# Shaping an antibody Fv against a DUF5615 protein

The surface this antibody covers is largely helical, with acidic side chains lying beside aromatic and aliphatic ones. It belongs to a DUF5615 domain-containing protein from Halobacteriales. Every structure and outcome here is computed, and none is measured.

Target sequence: MSYRVLCDESIELATTNYLQKLGHDVVRVAEVSELNEGDPDERLARYSRKTNRLVSTRDDDFLTEISPTETAGVLAQRDQSLSAREVGDIVDEMSTYLPQNELTLEYVTDQWLS

Starting Fv: VH: QVQLVQSGAEVKKPGSSVKVSCKASGGTLSISFVSWVRQAPGQGLEWMGWIIAKYGITNYAQKFQGRVIITADESSNTAYMELNSLKSEDTAVYYCAKRGRRYYYGGGSTSSRAFDIWGQGTMVTVSS VL: DIVLTQTPLSLPVSLGDQASISCRSSQSLLDSNGNTYLHWYLQKPGQSPKLLIYKVSNRASGVPDRFSGSGSGTDFTLKISRVEAEDLGVYFCSQSVTPDEVTFGAGTKLELK

Structure prediction before any mutation:
């Protein structure tokens, strides 16, 4: 299965590019005309829900302000030491087994590769 | 290290059901995939299905669809396999198994998708 | 269904022999990302299966280097360079390419002559 993803500014470009190479439909906030860097997180959440795109973020503060139910779902990266390839491999494995519509909040961890 | 411990052997009559448990220790099932594999006496291995415990999402081998129910209980860290409408050919050792730890790979390999951790097996005998 | 055909089904050996077991798949086990999910297990009498080799050629933890796997596409081989008594048992190849199908070969019994 493939995921539809909205990457915020905290996600490396290399991660976006690798996810696209793996066949996912990925856009960045900077690429979306309705969004600007620095917009309130509520605007990102609304756009996510409207367009059915999982919010991908490694910003610790996003979830302190936004409930995942205000989005189409959240991919949260807590481990900042993961490479772009590792993040992409985890998300891709997750997408093989977990349909996007079942995902409300999930953490990007290498436990998905075990 | 994660370990899987299964419930004890069972003797069942044709037409009945069996429910085998598989308790994990040394780690949580959560997003782990637990598979069930059976082996009739003197025969090979046959995959029955898997579950993702956290989501309750299952996938069954076509042969067993309609007869097998795989469930999990996160609070007890236990997966279950129930096989209904038992026949004598269902006599087998039933294993639970899961994928082992991620292996580091320079230059990009994903999950092994292989079963590195196995329960001890549960003999289910179906006889009149 | 992906069918795995193992040959031989019985392999008599003397200790110290080199042994070779073949597994052939009815269709390619190479996925779109370049992964080949072909694995080897050993089951000794009275025991659960144990993973030996995953993804064609990678030895699982604790597996001696006398075991090696090779192959690609549809044809795969497990080799044992010097058979020891602890290596006797039944060897299964297995594939796990897609989430809806895991299959096993019929097994190869490695036994003393």
């Amino acid at each position: 299965m493939s995921y539809r993803v909205l990457c915020d500014e905290s996600i490396e470009l290399a991660t976006t590019n690798y996810l696209q190479k793996l066949g996912h439909d990925v856009v960045r906030v900077a690429e979306v005309s309705e969004l600007n860097e620095g917009d309130p997180d509520e605007r990102l959440a609304r756009y996510s829900r409207k367009t059915n795109r999982l919010v991908s973020t490694r910003d610790d503060d996003f979830l302190t302000e936004i409930s995942p139910t205000e989005t189409a779902g959240v991919l949260a990266q807590r481990d900042q030491s993961l490479s772009a390839r590792e993040v992409g491999d985890i998300v891709d494995e997750m997408s093989t087994y977990l349909p996007q519509n079942e995902l409300t909040l999930e953490y990007v961890t290498d436990q998905w590769l075990s | 290290q994660v370990q899987l411990v299964q419930s004890g052997a069972e003797v069942k009559k044709p037409g009945s059901s069996v429910k085998v448990s598989c308790k994990a220790s040394g780690g949580t099932l959560s997003i782990s995939f637990v598979s069930w594999v059976r082996q009739a006496p003197g025969q090979g291995l046959e995959w029955m299905g898997w579950i993702i415990a956290k989501y309750g999402i299952t996938n069954y081998a076509q042969k067993f669809q309609g007869r097998v129910i795989i469930t999990a209980d996160e609070s007890s860290n236990t997966a279950y396999m129930e096989l209904n409408s038992l026949k004598s050919e269902d006599t087998a050792v039933y294993y639970c198994a899961k994928r082992g730890r991620r292996y580091y790979y320079g230059g990009g390999s994903t999950s092994s998708r292989a079963f590195d951790i196995w329960g001890q097996g549960t003999m289910v005998t179906v006889s009149s | 269904d992906i069918v795995l055909t193992q040959t031989p089904l019985s392999l008599p050996v003397s200790l110290g022999d080199q042994a070779s077991i073949s597994c052939r798949s009815s269709q390619s086990l190479l996925d779109s990302n370049g992964n080949t999910y072909l694995h080897w297990y050993l089951q000794k009498p009275g025991q659960s299966p144990k993973l030996l080799i995953y993804k064609v050629s990678n030895r699982a933890s604790g597996v001696p280097d006398r075991f090696s796997g090779s192959g690609s596409g549809t044809d795969f081989t497990l080799k044992i360079s010097r058979v020891e008594a602890e290596d006797l048992g039944v060897y299964f190849c297995s594939q796990s390419v897609t989430p809806d199908e895991v299959t096993f070969g019929a097994g190869t019994k490695l036994e003393l002559k």

Numbering is sequential along each chain. Antibody residues are marked VH or VL, and unmarked residues belong to the target. Each design is made from, and compared with, the best one so far, called the incumbent.

## 1. VH S111->D

VH S111, in CDR-H3, packs against L113 and hydrogen-bonds to its backbone. A colleague expects VH S111->D to bind more poorly than the starting design. Do the predictions agree?

Yes, by a wide margin. The variant cannot be placed on the target with confidence, so its contacts are unknown. A carboxylate probably sits badly near E93 and cannot donate a hydrogen bond as serine can.

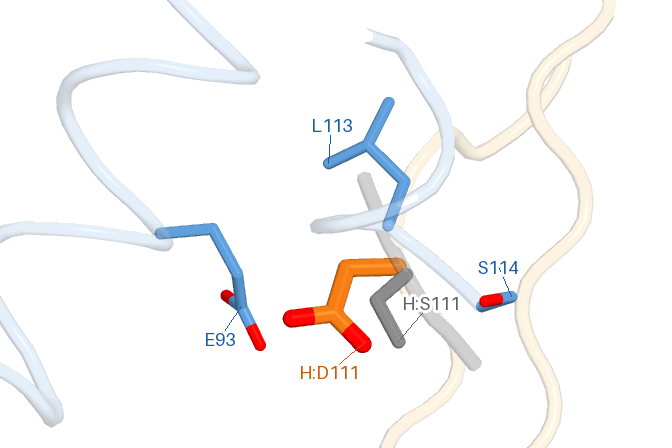
VH S111->D, overlaid on the earlier pose near E93, L113 and S114, with the old side chain gray, the new one orange and target residues blue. These views use one predicted model apiece and draw its polar contacts as dashes; the text counts only contacts that most of the models share.

## 2. VH F33->I

VH F33, in CDR-H1, rests against Y97 and W112. Would VH F33->I be predicted to bind more weakly than the incumbent, or more strongly?

More strongly, and this design becomes the incumbent. Isoleucine keeps Y97 but gives up W112, and VH R113 loses its hydrogen bond to Y97. These contacts do not explain the gain, though a smaller hydrophobic side chain may fit more easily.

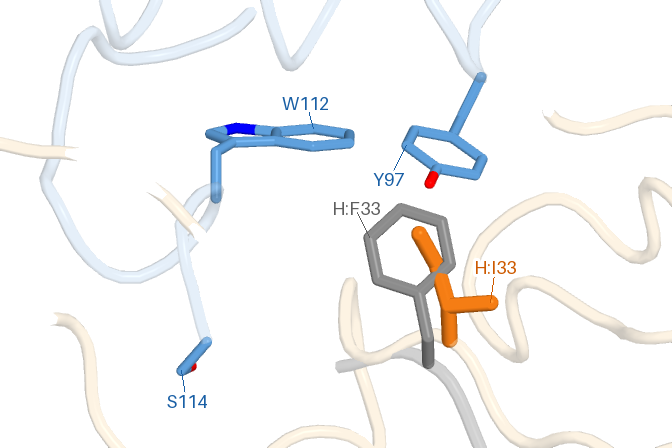
VH F33->I with Y97, W112 and S114.

## 3. VH R113->Y

VH R113, in CDR-H3, forms a salt bridge with E93 and a hydrogen bond with T96. Is the predicted effect of VH R113->Y on affinity positive, negative or null?

Strongly negative. Tyrosine hydrogen-bonds to E93 and lies against it and Y97, but neutral contacts apparently cannot replace the charge pair. VH I57 also loses E102, and VL N33 its hydrogen bond to D92.

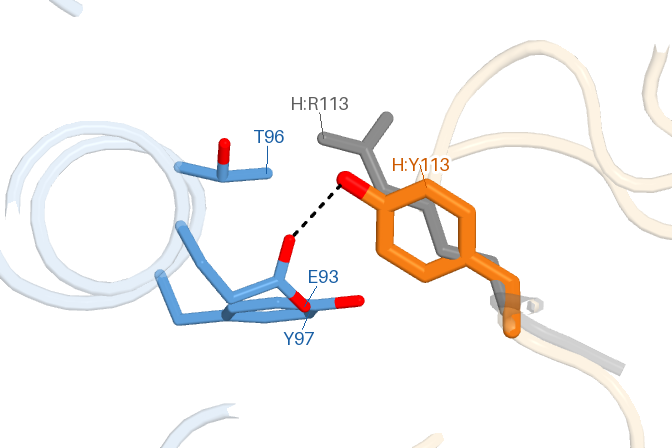
VH R113->Y with E93, T96 and Y97.

## 4. VH R99->L

VH R99, in CDR-H3, also pairs with E93. It hydrogen-bonds to the backbone of W112 and S114 and leans on S114, the target's last residue. Does VH R99->L cost any predicted binding?

Yes, a great deal. Leucine only packs against Y97, and VH S111 loses its bond to the L113 backbone. The likely cause is that a hydrocarbon offers neither charge nor hydrogen-bond donors.

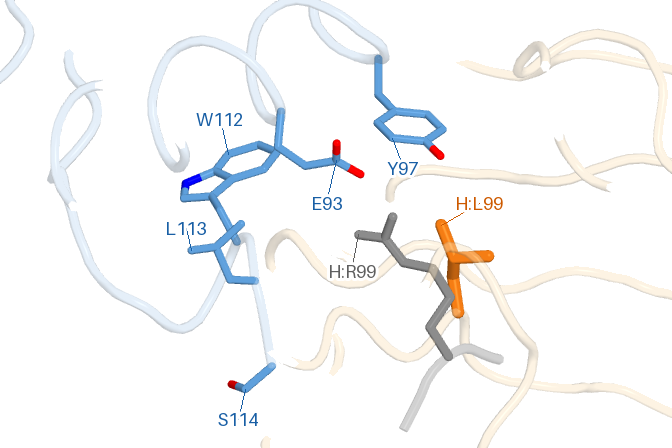
VH R99->L with E93, Y97, W112, L113 and S114.

## 5. VL N33->K

VL N33, in CDR-L1, touches L22 and hydrogen-bonds to D92. Is the VL N33->K variant modelled as a stronger or weaker binder than the incumbent?

Neither: it is about on par, and asparagine stays. Lysine makes a salt bridge with D92 but leaves L22, and the two changes may cancel.

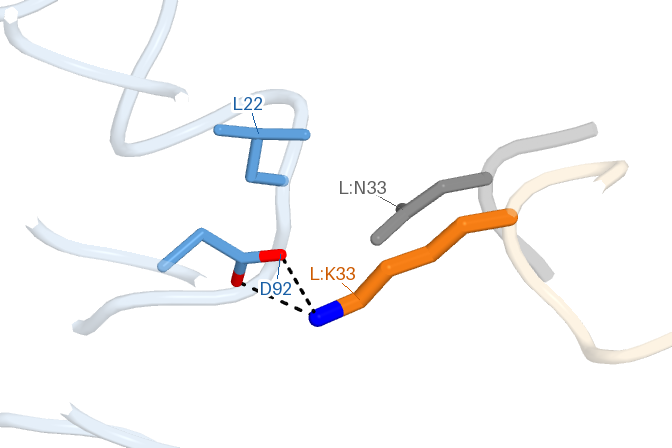
VL N33->K with L22 and D92.

## 6. VH R99->K

VH R99 links E93 to the backbone of W112 and S114. Is a colleague right to expect poorer binding from VH R99->K?

Yes, predicted binding falls. Lysine keeps the salt bridge, the W112 bond and the packing on S114, but misses the S114 backbone. VH S111 switches its hydrogen bond from L113 to E93, and VL N33 loses its bond to D92. In this setting, an amine seems to support the network less well than arginine's broad guanidinium group.

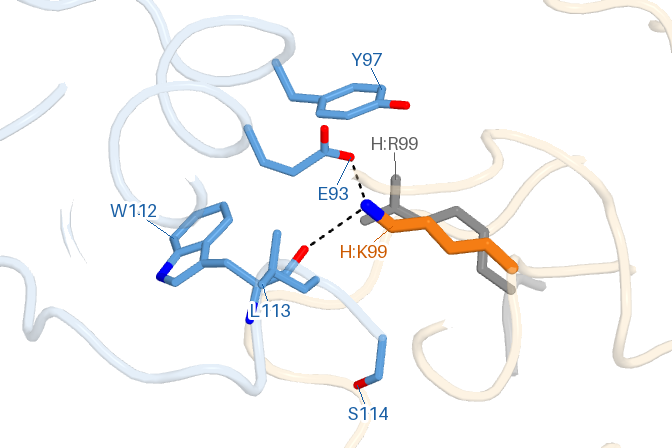
VH R99->K with E93, Y97, W112, L113 and S114.

## 7. VH R102->F

VH R102, in CDR-H3, lies against D110 and L113 and forms a salt bridge with D110. Would VH R102->F be expected to weaken binding or strengthen it?

Most likely strengthen it, and this design is the new incumbent. Phenylalanine gives up D110 and keeps L113. A ring may suit this spot better than a flexible charged chain, whose salt bridge could be worth little after the cost of shedding water.

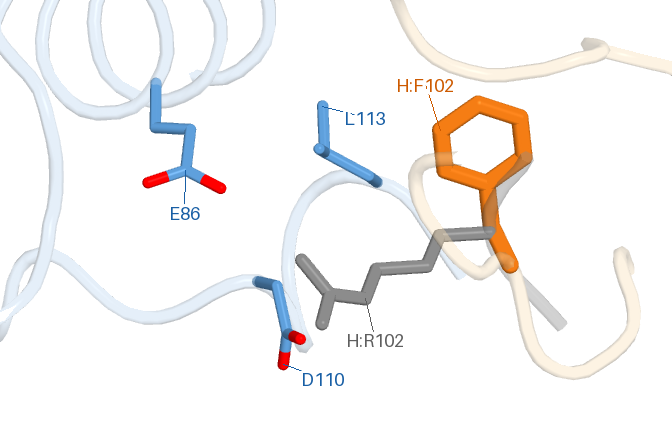
VH R102->F with E86, D110 and L113.

## 8. VH R113->Q

In the incumbent, VH R113 holds its salt bridge with E93. Is the computed effect of VH R113->Q on affinity positive, negative or null?

Negative, and large. Glutamine merely grazes Y97, while the VH S111 contact with E93 and the VL N33 bond to D92 disappear. Polarity without charge seems insufficient.

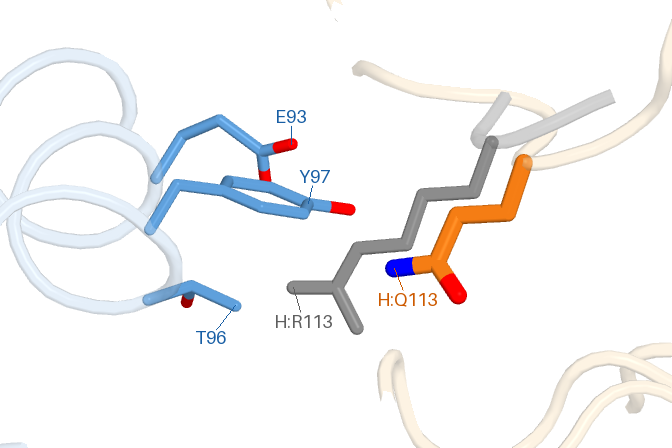
VH R113->Q with E93, T96 and Y97.

## 9. VH G100->D

VH G100, in CDR-H3, only brushes S114. Does VH G100->D cost anything in predicted binding?

Yes, heavily. Aspartate still hardly meets S114, but the pose shifts: VH Y55 stops packing against E106, and VH R99 loses its bond to the W112 backbone. The loop may need glycine's flexibility or small size, or the acidic target may repel the added charge.

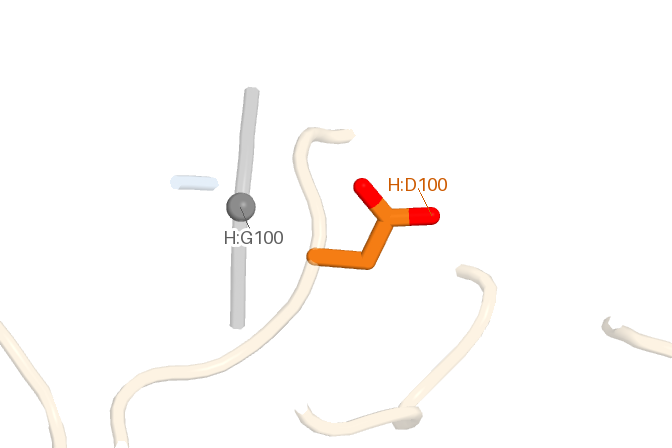
VH G100->D, with the old binder overlaid on the new pose and no target residue close enough to draw.

## 10. VH F102->Y

VH F102 sits against L113. Is the VH F102->Y variant a stronger or weaker predicted binder than the incumbent?

Neither; they are roughly equal, and phenylalanine stays. Tyrosine scarcely reaches L113, so tight packing on that leucine is probably not the whole reason a ring does well here.

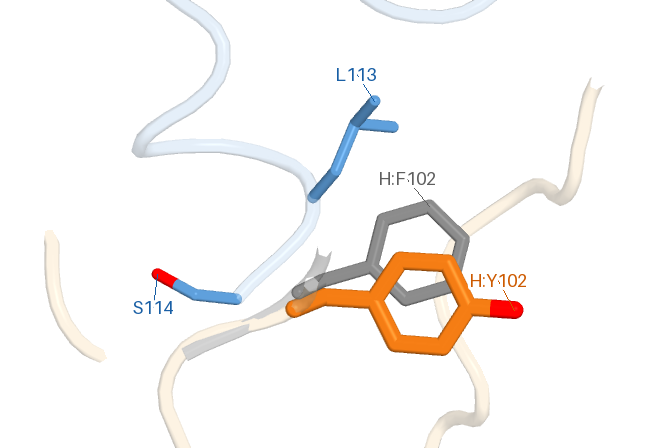
VH F102->Y with L113 and S114.

## 11. VH R113->N

VH R113 pairs with E93. A colleague thinks VH R113->N binds more poorly than the incumbent. Does the modelling agree?

Yes, predicted binding drops sharply. Asparagine hydrogen-bonds to Y97, but is presumably too short and too neutral to hold E93. The same VH S111 and VL N33 contacts vanish as with glutamine.

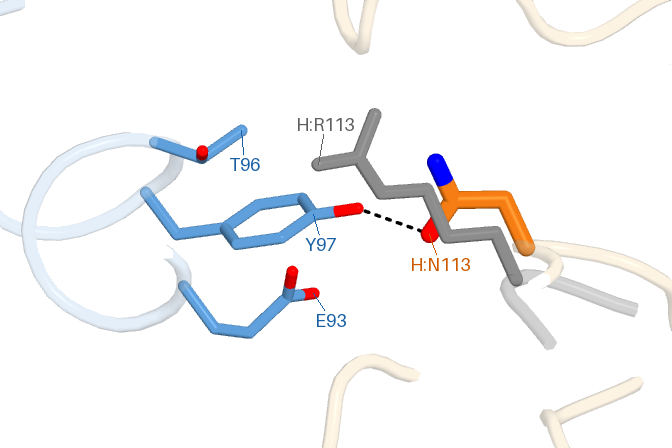
VH R113->N with E93, T96 and Y97.

## 12. VH I52->F

VH I52, in CDR-H2, packs against Y97. Would VH I52->F be predicted to bind more weakly or more strongly?

More weakly. Phenylalanine reaches L98 and W112 as well as Y97, but VH R99 loses hold of S114 and VH S111 leaves E93. The extra bulk may nudge CDR-H3 away from more valuable contacts.

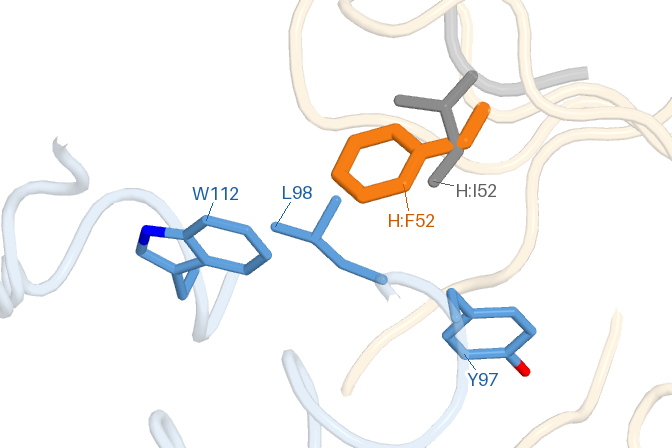
VH I52->F with Y97, L98 and W112.

## 13. VH R99->K

VH R99 still engages E93, W112 and S114, and the incumbent now carries VH F102. Is the predicted effect of VH R99->K on affinity positive, negative or null in this background?

About null, and arginine stays. Lysine makes the same contacts as in design 6, and VL N33 again loses its bond to D92. This time VH S111 keeps its bond to L113 and VH Y104 gains one to R85, which may explain the difference.

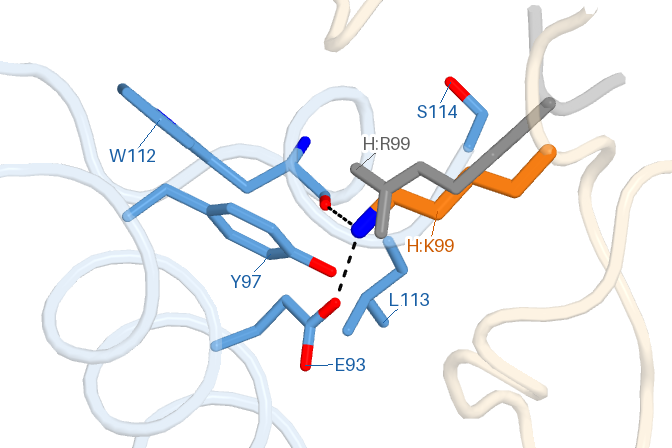
VH R99->K with E93, Y97, W112, L113 and S114.

## 14. VH R113->I

VH R113 is salt-bridged to E93. Does VH R113->I cost any predicted binding?

Yes, the loss is large. Isoleucine settles against Y97, VH T110 replaces VH S111 in packing on E93 and L113, and VL N33 lets go of D92. As with the other replacements here, the missing positive charge is the likeliest cause.

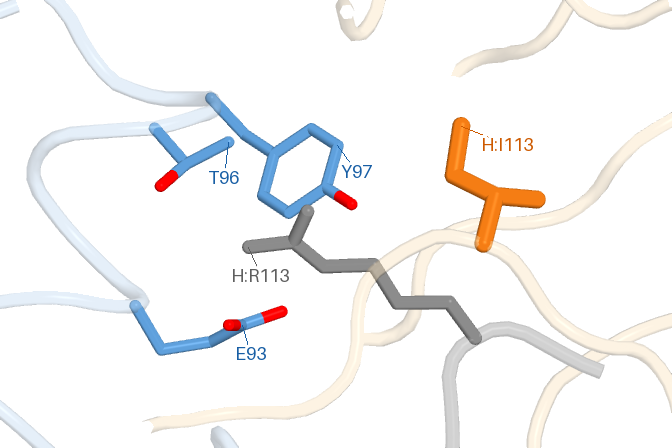
VH R113->I with E93, T96 and Y97.

## The resulting design

The best overall is design 7, carrying VH F33->I + VH R102->F. It is predicted to bind far better than the start, with a confidently modelled interface.

Final Fv: VH: QVQLVQSGAEVKKPGSSVKVSCKASGGTLSISIVSWVRQAPGQGLEWMGWIIAKYGITNYAQKFQGRVIITADESSNTAYMELNSLKSEDTAVYYCAKRGRFYYYGGGSTSSRAFDIWGQGTMVTVSS VL: DIVLTQTPLSLPVSLGDQASISCRSSQSLLDSNGNTYLHWYLQKPGQSPKLLIYKVSNRASGVPDRFSGSGSGTDFTLKISRVEAEDLGVYFCSQSVTPDEVTFGAGTKLELK

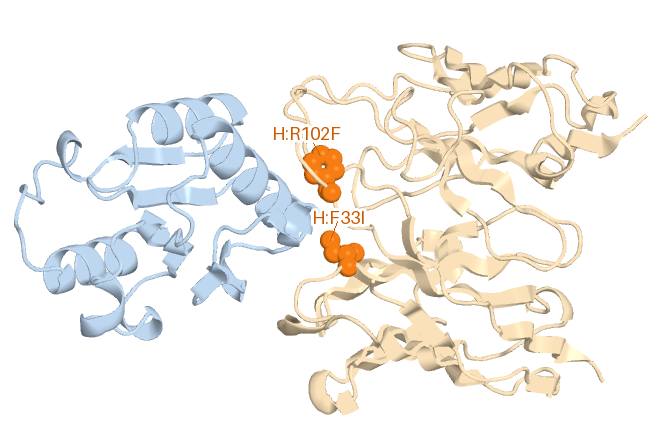
The final complex, with the target pale blue, the binder pale orange and the side chains that differ from the start as orange spheres.

## What this target wants

The predictions favor positive charge aimed at E93 from both VH 99 and VH 113. Arginine beats every neutral replacement tried at VH 113. At VH 99 it also bonds to the backbone at the target's end, and lysine at best matches it.

Around Y97, they favor moderate hydrophobic bulk, with isoleucine ahead of phenylalanine at both VH 33 and VH 52. Near L113 they favor an aromatic ring at VH 102 and serine at VH 111. Asparagine and lysine serve about equally at VL 33, opposite D92. Other contacts, such as VH W50 with Y97 and VH K54 and VH Y55 with E106, persist but are untested.

The changes to avoid, on these predictions, are removing either charge facing E93, crowding VH 52, and placing aspartate at VH 100 or VH 111.